# A nanobody interface with a type I restriction enzyme R domain protein

The starting design was a 124-residue nanobody (VHH) modeled against a Flavobacteriia protein that contains a type I restriction enzyme R protein N-terminal domain. It sat across a target helix and the neighboring loops, using all three CDRs and part of its framework. All structures and effects on binding were computed, and none was tested experimentally.

Target sequence: MVELNLPVAPLKLSKSGEAIHVVCLLRKKKIRLTPEEWVRQHVIHFVTAFRNYPEGLIKIEHGINIHALFRRCDLVLYDRKANSRIIVECKAPNISVSGLTFDQAAHYNQHLDADYLFLTNGIEHKIFKIDRDGKQLCQLEDLPYFEEL

Starting design: EVQVVESGGGLVQPGGSLRLSCAASGFDFSDRRSMVAWYRQAPGNQHERVAIINSAGRAYYRDSVKGRFTISRDNAKNTGYLQMNSLKSEDTAVYYCATLKYVSISSPREFKYWGQGTQVTVSS

A model of the two together, with the target as the first chain:
């Protein structure tokens, strides 16, 4: 698997026939390992171990009946008041995240109440703060700590 | 200047226990960004992370040591610990304490400081 620009995660891998599986850090069940899943599991480890987000306040794959590009948000990070605060989108390492467009962010703001958007392919990372009115994105250098929310 | 000094290693029989200590100076454990990790290296092998503990007290362990090892930290004393129980011959290694901050998701892993290590030998 590709070496990422994220802290190494303590993942359990197994081989079943020709497929490789990983034990999901949150759900504790074996799932098929794909390049995108590799990134997602590393992001889970990063936010929990290195930014102090409680595992119980992270939802994998925001349930959605819409197939717009932003409807594939992979993780939602909540605060202790059960508000969604950070939406995370994980891509496979070979998919560029440098091309985020304003129209994607605008759709995001109309349908979700998160304060932050975190886009990553495990190599490149983009973090945006969505302003109070949802009209502008401000790019940040890093993801806030849980205690800063 | 940051200094890290490990202690508490030694020779022990299988099934025995040891408690390693990690004394740090020039590095502030009260900093929210601080992390303490224990690594080990047996001859001919790569360094492997055994355990890591964040500033919120959440610990993560390598599978081979889960249930046997406990990492902890005392922020007031700037000291980390690794309690090792039910030791096996495969735990024989030099154990290193690392103090670190992961400052930015995109930055290199700066502020990672290692000690000289302490030898743990598990032998009958």
């Amino acid at each position: 698997m590709v070496e990422l620009n994220l802290p190494v995660a303590p993942l359990k891998l197994s081989k079943s026939g020709e497929a490789i599986h990983v034990v999901c850090l949150l759900r504790k069940k074996k799932i098929r390992l794909t390049p995108e899943e590799w990134v997602r599991q590393h992001v889970i480890h990063f936010v929990t171990a290195f930014r102090n987000y409680p595992e119980g306040l992270i939802k994998i794959e925001h349930g959605i009946n819409i197939h717009a590009l932003f409807r594939r948000c992979d993780l939602v990070l909540y605060d202790r008041k059960a508000n969604s605060r950070i939406i995370v989108e994980c891509k496979a390492p070979n998919i560029s995240v440098s091309g985020l467009t304003f129209d994607q962010a605008a759709h995001y703001n109309q349908h979700l109440d998160a304060d932050y958007l975190f886009l990553t392919n495990g190599i490149e990372h983009k973090i945006f703060k969505i302003d109070r009115d949802g009209k502008q994105l401000c790019q940040l250098e890093d993801l806030p700590y849980f205690e800063e929310l | 200047e940051v200094q890290v000094v490990e202690s508490g290693g030694g020779l022990v029989q299988p099934g025995g226990s040891l408690r390693l200590s990690c004394a740090a100076s020039g590095f502030d454990f009260s900093d929210r960004r601080s992390m303490v990790a224990w690594y080990r290296q047996a001859p001919g092998n790569q360094h492997e992370r055994v355990a890591i503990i964040n500033s919120a007290g959440r610990a993560y362990y390598r599978d081979s040591v889960k249930g046997r090892f406990t990492i902890s930290r005392d922020n007031a004393k700037n000291t980390g610990y690794l309690q090792m129980n039910s030791l096996k011959s495969e735990d024989t290694a030099v154990y290193y304490c690392a103090t670190l901050k992961y400052v930015s998701i995109s930055s290199p892993r700066e502020f990672k400081y290692w000690g000289q290590g302490t030898q743990v030998t598990v032998s009958s």

Residues are numbered sequentially along each chain, not by an antibody scheme. CDR2 lay along the target from His45 to Pro54, while CDR1 touched Ala49, Phe50 and the stretch around Tyr145. CDR3 reached a largely hydrophobic target patch formed by Leu6, Phe46, Phe118 and His125. In the binder's framework, Arg49 hydrogen-bonded to target His45, and Asp63 formed a salt bridge with target Lys12.

## The CDR2 face and the edge of CDR3

The mutation Y60R replaced a CDR2 tyrosine that rested on target His45 and Ala49 and hydrogen-bonded to Thr48. It seemed to diminish predicted affinity. The variant could not be placed reliably on the target, but a flexible, charged side chain was probably a poor substitute for a flat ring against this helix.

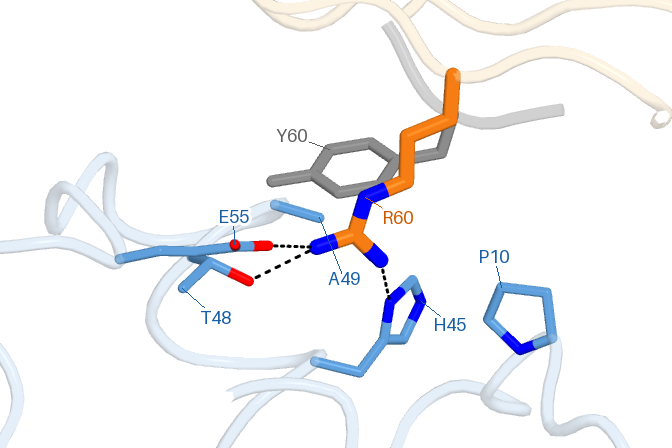
Y60R near target His45, Thr48 and Ala49, with the old side chain in gray, the new one in orange and target residues in blue. These views use one predicted model apiece and draw its polar contacts as dashes; the description keeps to bonds found in a majority of the models.

R58Y put a ring in place of the CDR2 arginine that leaned on target Pro54. As a variant of the starting design, it was predicted to be a weaker binder. Its modeled position was uncertain, so no particular contact explained the loss.

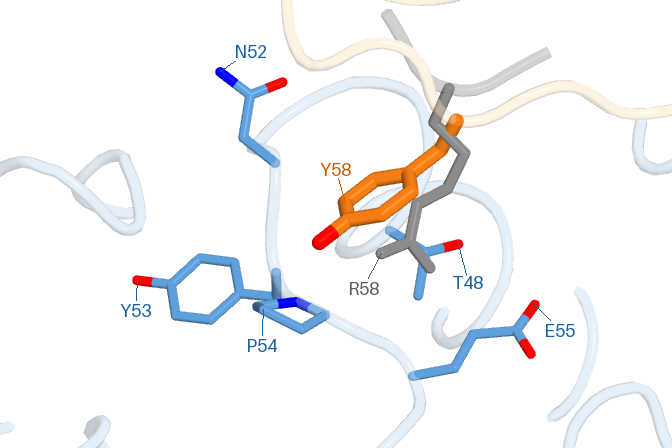
R58Y beside target Asn52, Tyr53, Pro54 and Glu55.

In CDR3, S104E changed a serine that only grazed target Arg51, Glu141 and Asp142. Carrying it, the nanobody was expected to bind worse than the starting design. No dependable arrangement emerged, although repulsion from the two acidic target residues was a plausible cause.

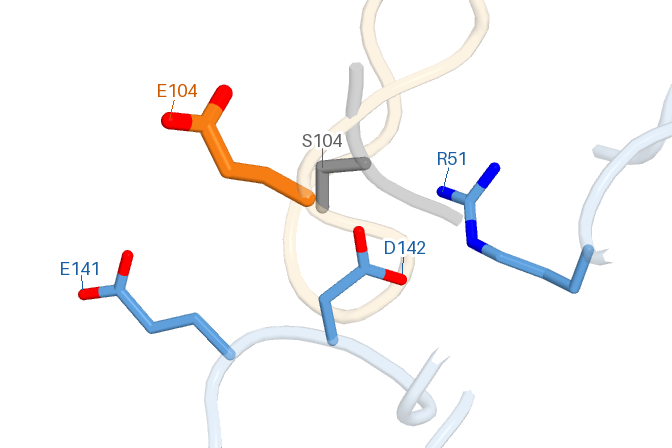
S104E among target Arg51, Glu141 and Asp142.

N54L removed a CDR2 amide that hydrogen-bonded to target Asn52 and to the backbone of Thr48 and Ala49. The mutation appeared to lower computed affinity, and the binding geometry became uncertain. A leucine side chain cannot form hydrogen bonds, so it probably left polar groups near the end of the helix without a partner.

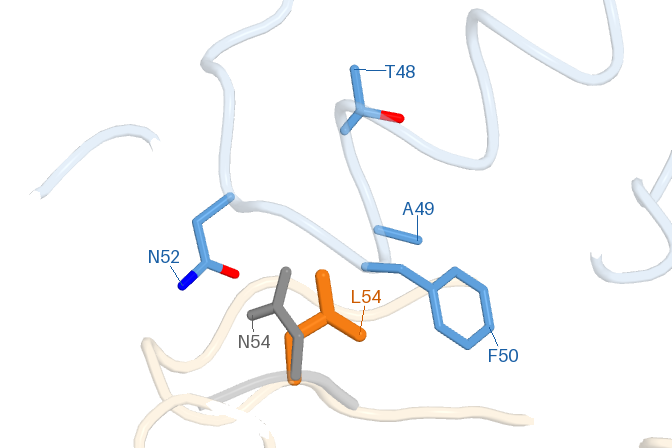
N54L laid onto the earlier design's pose, near target Thr48, Ala49 and Asn52.

R58S shortened the arginine lying against target Pro54 to a small polar residue. This variant was predicted to be a far stronger binder than the starting design and became the best design so far. Ser58 made no lasting target contact, but binder Ile52 now met target Phe50, and binder Tyr102 gained a hydrogen bond to target Asp142 and contact with Tyr145. Since arginine and tyrosine both fared worse than serine, bulk at position 58 may have kept the rest of the interface from settling.

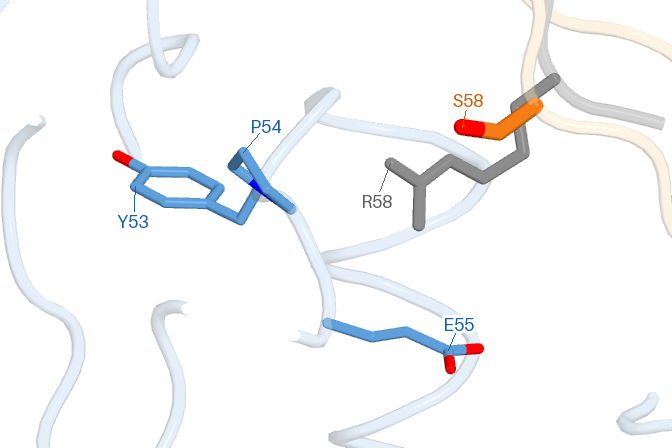
R58S beside target Tyr53, Pro54 and Glu55.

## The base of CDR3, CDR1 and the target helix

With R58S carried forward, K101S replaced a CDR3 lysine that had no persistent contact with the target. The resulting nanobody was expected to bind like the best design so far, and the mutation was not kept. Serine made no steady contact either, which suggested that this side chain contributed little to the interface.

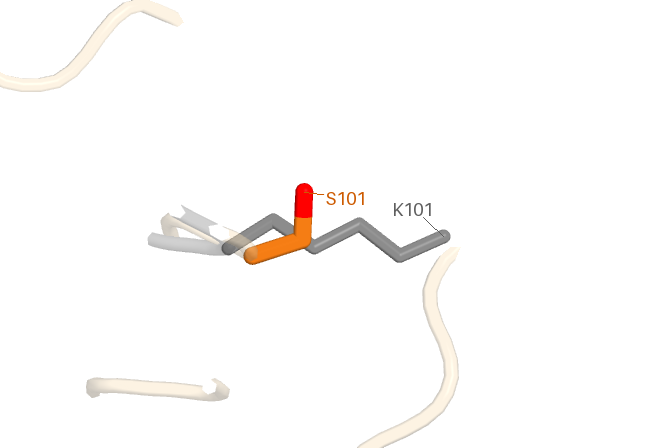
K101S, with no target residue close enough to be drawn.

R33M exchanged the CDR1 arginine resting on target Tyr145 for an uncharged side chain. It seemed to diminish predicted affinity sharply. Met33 still touched Tyr145, but CDR3 rearranged: binder Tyr102 left target Asp142 and Tyr145 for Pro7, Phe46 and Phe50, and binder Val103 lost contact with Phe50. The arginine may therefore have helped to position the neighboring loop.

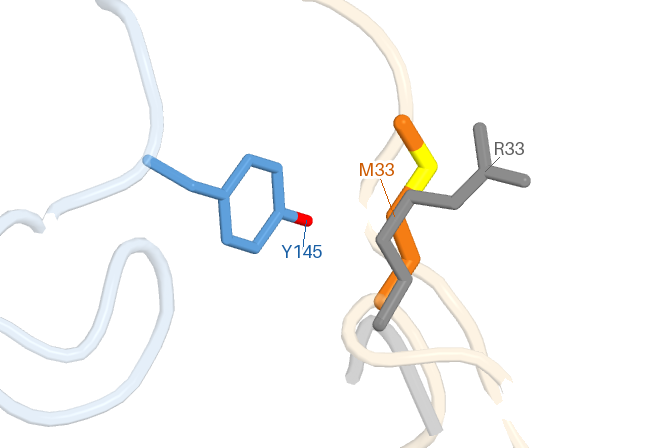
R33M against target Tyr145.

Y60R was then made in the Ser58 design, where the tyrosine covered target His45, Thr48 and Ala49. As a variant of the best design so far, it was modeled as a much weaker binder. Arg60 retained only Ala49, binder Ile52 lost target Phe50, and the hydrogen bonds from binder Arg49 to His45 and from binder Tyr102 to Asp142 disappeared. Tyr102 moved onto target Pro7 and Phe50. The ring at position 60 apparently supported contacts well beyond its own.

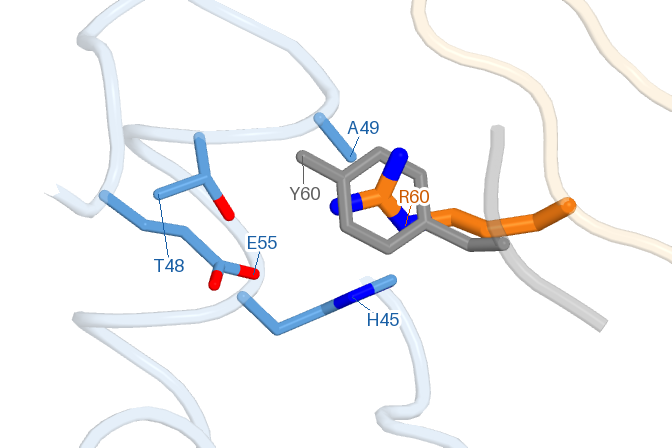
Y60R near target His45, Thr48, Ala49 and Glu55.

Y60D replaced the same helix-covering ring with a short acidic side chain. Carrying it, the nanobody was predicted to bind far worse than the best design so far, and it had no well-defined placement. Both charges had now fared badly here, which pointed to lost ring packing as the likely common cause.

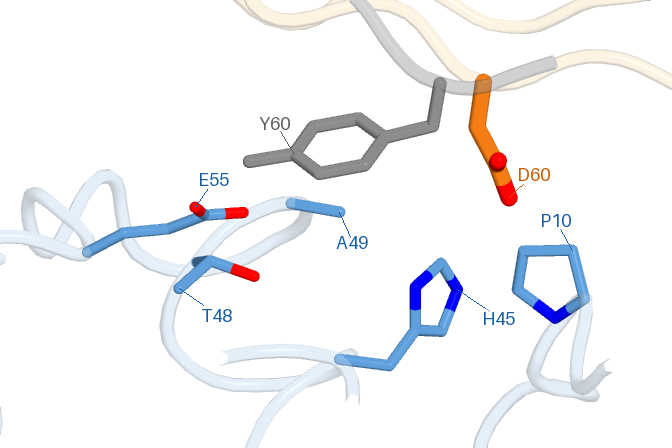
Y60D near target Pro10, His45, Thr48 and Ala49.

## CDR3 and the hydrophobic patch

S106M lengthened a CDR3 serine that lightly brushed target Asn5 and Glu141. It seemed to leave predicted affinity intact and was not retained. Met106 lay against target His125 and Glu141, but binder Ile105 lost its packing and backbone hydrogen bond with Asp142, and binder Pro108 lost contact with Asn5. The gains and losses may have canceled.

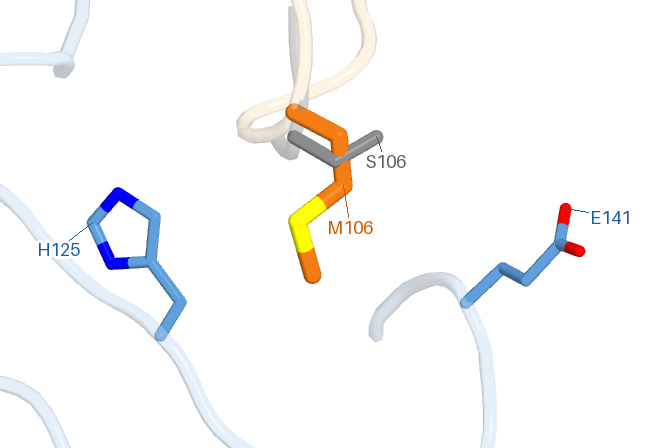
S106M beside target His125 and Glu141.

S106N gave the same lightly engaged position an amide. This variant was computed to be about as effective a binder as the best design so far, so serine stayed. Asn106 hydrogen-bonded to the backbone of target Glu141, and binder Ile105 gained contact with target Ile127. A hydrogen bond at an interface rim often just replaces one to water, which could explain the lack of benefit.

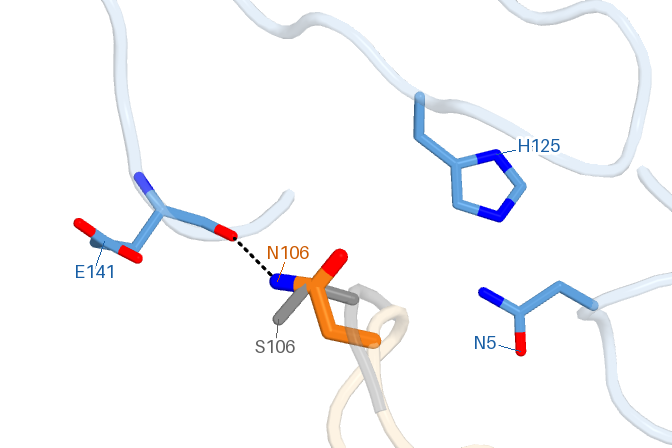
S106N near target Asn5, His125 and Glu141.

I105H altered the isoleucine that nestled among target Leu6, Phe46, Phe118, His125 and Asp142 and made a backbone hydrogen bond to Asp142. With histidine there, the nanobody was expected to bind much worse than the best design so far. The complex could not be modeled with confidence, but a flat, polar imidazole probably suited this greasy site less well than a branched hydrocarbon.

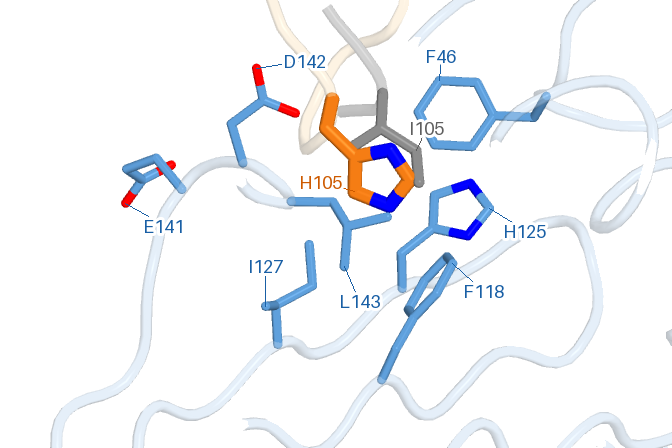
I105H among target Phe46, Phe118, His125 and Asp142.

V103Y enlarged a CDR3 valine that touched target Phe50 and made a backbone hydrogen bond to Arg51. It appeared to enhance predicted affinity and joined R58S in the best design so far. Tyr103 kept both interactions and also reached target Leu6, Pro7 and Phe46, while binder Ser106 settled against target Glu141 and hydrogen-bonded to its backbone. The ring likely covered nonpolar surface that valine was too short to reach.

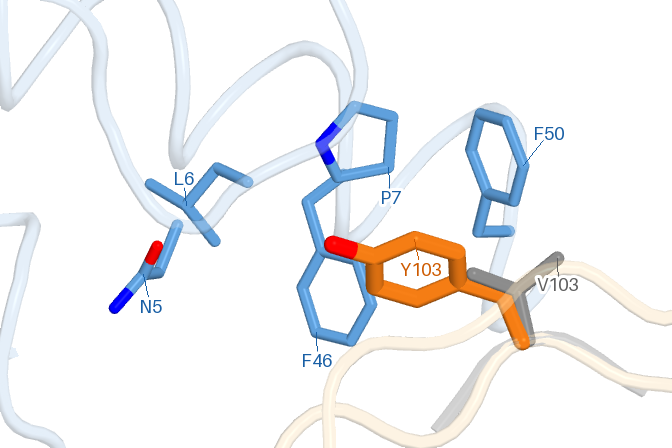
V103Y against target Leu6, Pro7, Phe46 and Phe50.

## The CDR3 rim and the helix face

In the design with Ser58 and Tyr103, S106G removed the side chain that now engaged target Glu141. The variant was predicted to be about as good a binder as the best design so far and was not carried forward. Gly106 only skimmed target Asn5 and His125, while binder Arg32 gained contact with target Glu148. As with methionine and asparagine, the result suggested that contacts from position 106 mattered little.

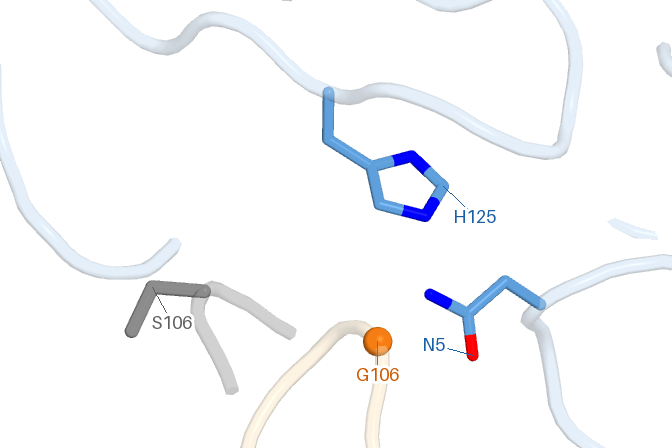
S106G near target Asn5 and His125, with the old binder laid onto the new pose.

Y60F removed the hydroxyl from the tyrosine that lay on target His45, Thr48 and Ala49 and hydrogen-bonded to the Thr48 backbone. Carrying it, the nanobody was predicted to bind better than the best design so far, and the mutation was kept. Phe60 preserved the packing without the hydrogen bond. Together with the arginine and aspartate variants, this implied that the ring was what mattered, and that the hydroxyl's bond may not have repaid the cost of shedding water.

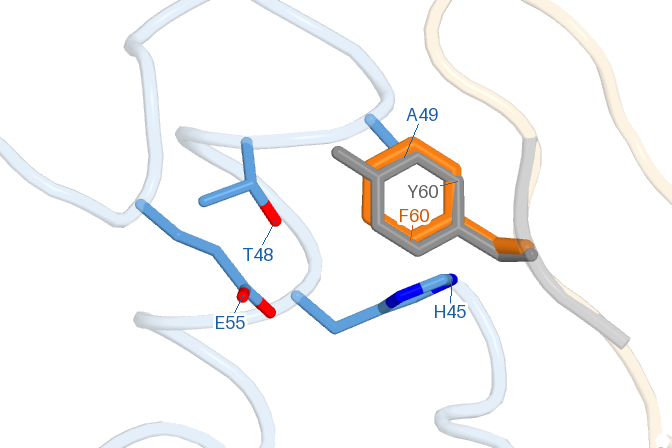
Y60F against target His45, Thr48 and Ala49.

## The whole interface

The best design overall combined R58S, Y60F and V103Y. Its interface was modeled with confidence, and it was predicted to bind far better than the starting design.

Final design: EVQVVESGGGLVQPGGSLRLSCAASGFDFSDRRSMVAWYRQAPGNQHERVAIINSAGSAFYRDSVKGRFTISRDNAKNTGYLQMNSLKSEDTAVYYCATLKYYSISSPREFKYWGQGTQVTVSS

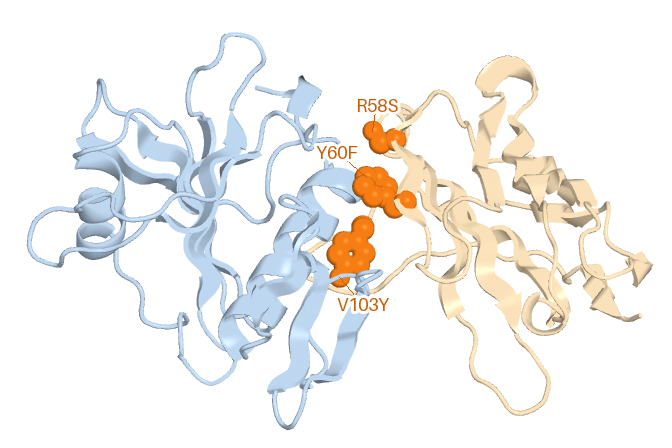
The final complex, with the target in pale blue, the binder in pale orange and the side chains changed by R58S, Y60F and V103Y as orange spheres.

Against this target, the predictions favored a binder with nonpolar packing at three positions: an aromatic ring at 60, preferably phenylalanine, on the helix; a large aromatic at 103 over target Pro7, Phe46 and Phe50; and isoleucine at 105 in the patch around target Phe118. Around these, they favored the binder's hydrogen-bonding Asn54 at the helix end, Arg33 beside target Tyr145, and a small residue at 58. Binder positions 101 and 106 tolerated the substitutions tried but gained nothing from them. The changes to avoid in the binder, by these predictions, were charge at 60, bulk at 58, a polar ring at 105, an acid at 104, and nonpolar replacements for Asn54 or Arg33.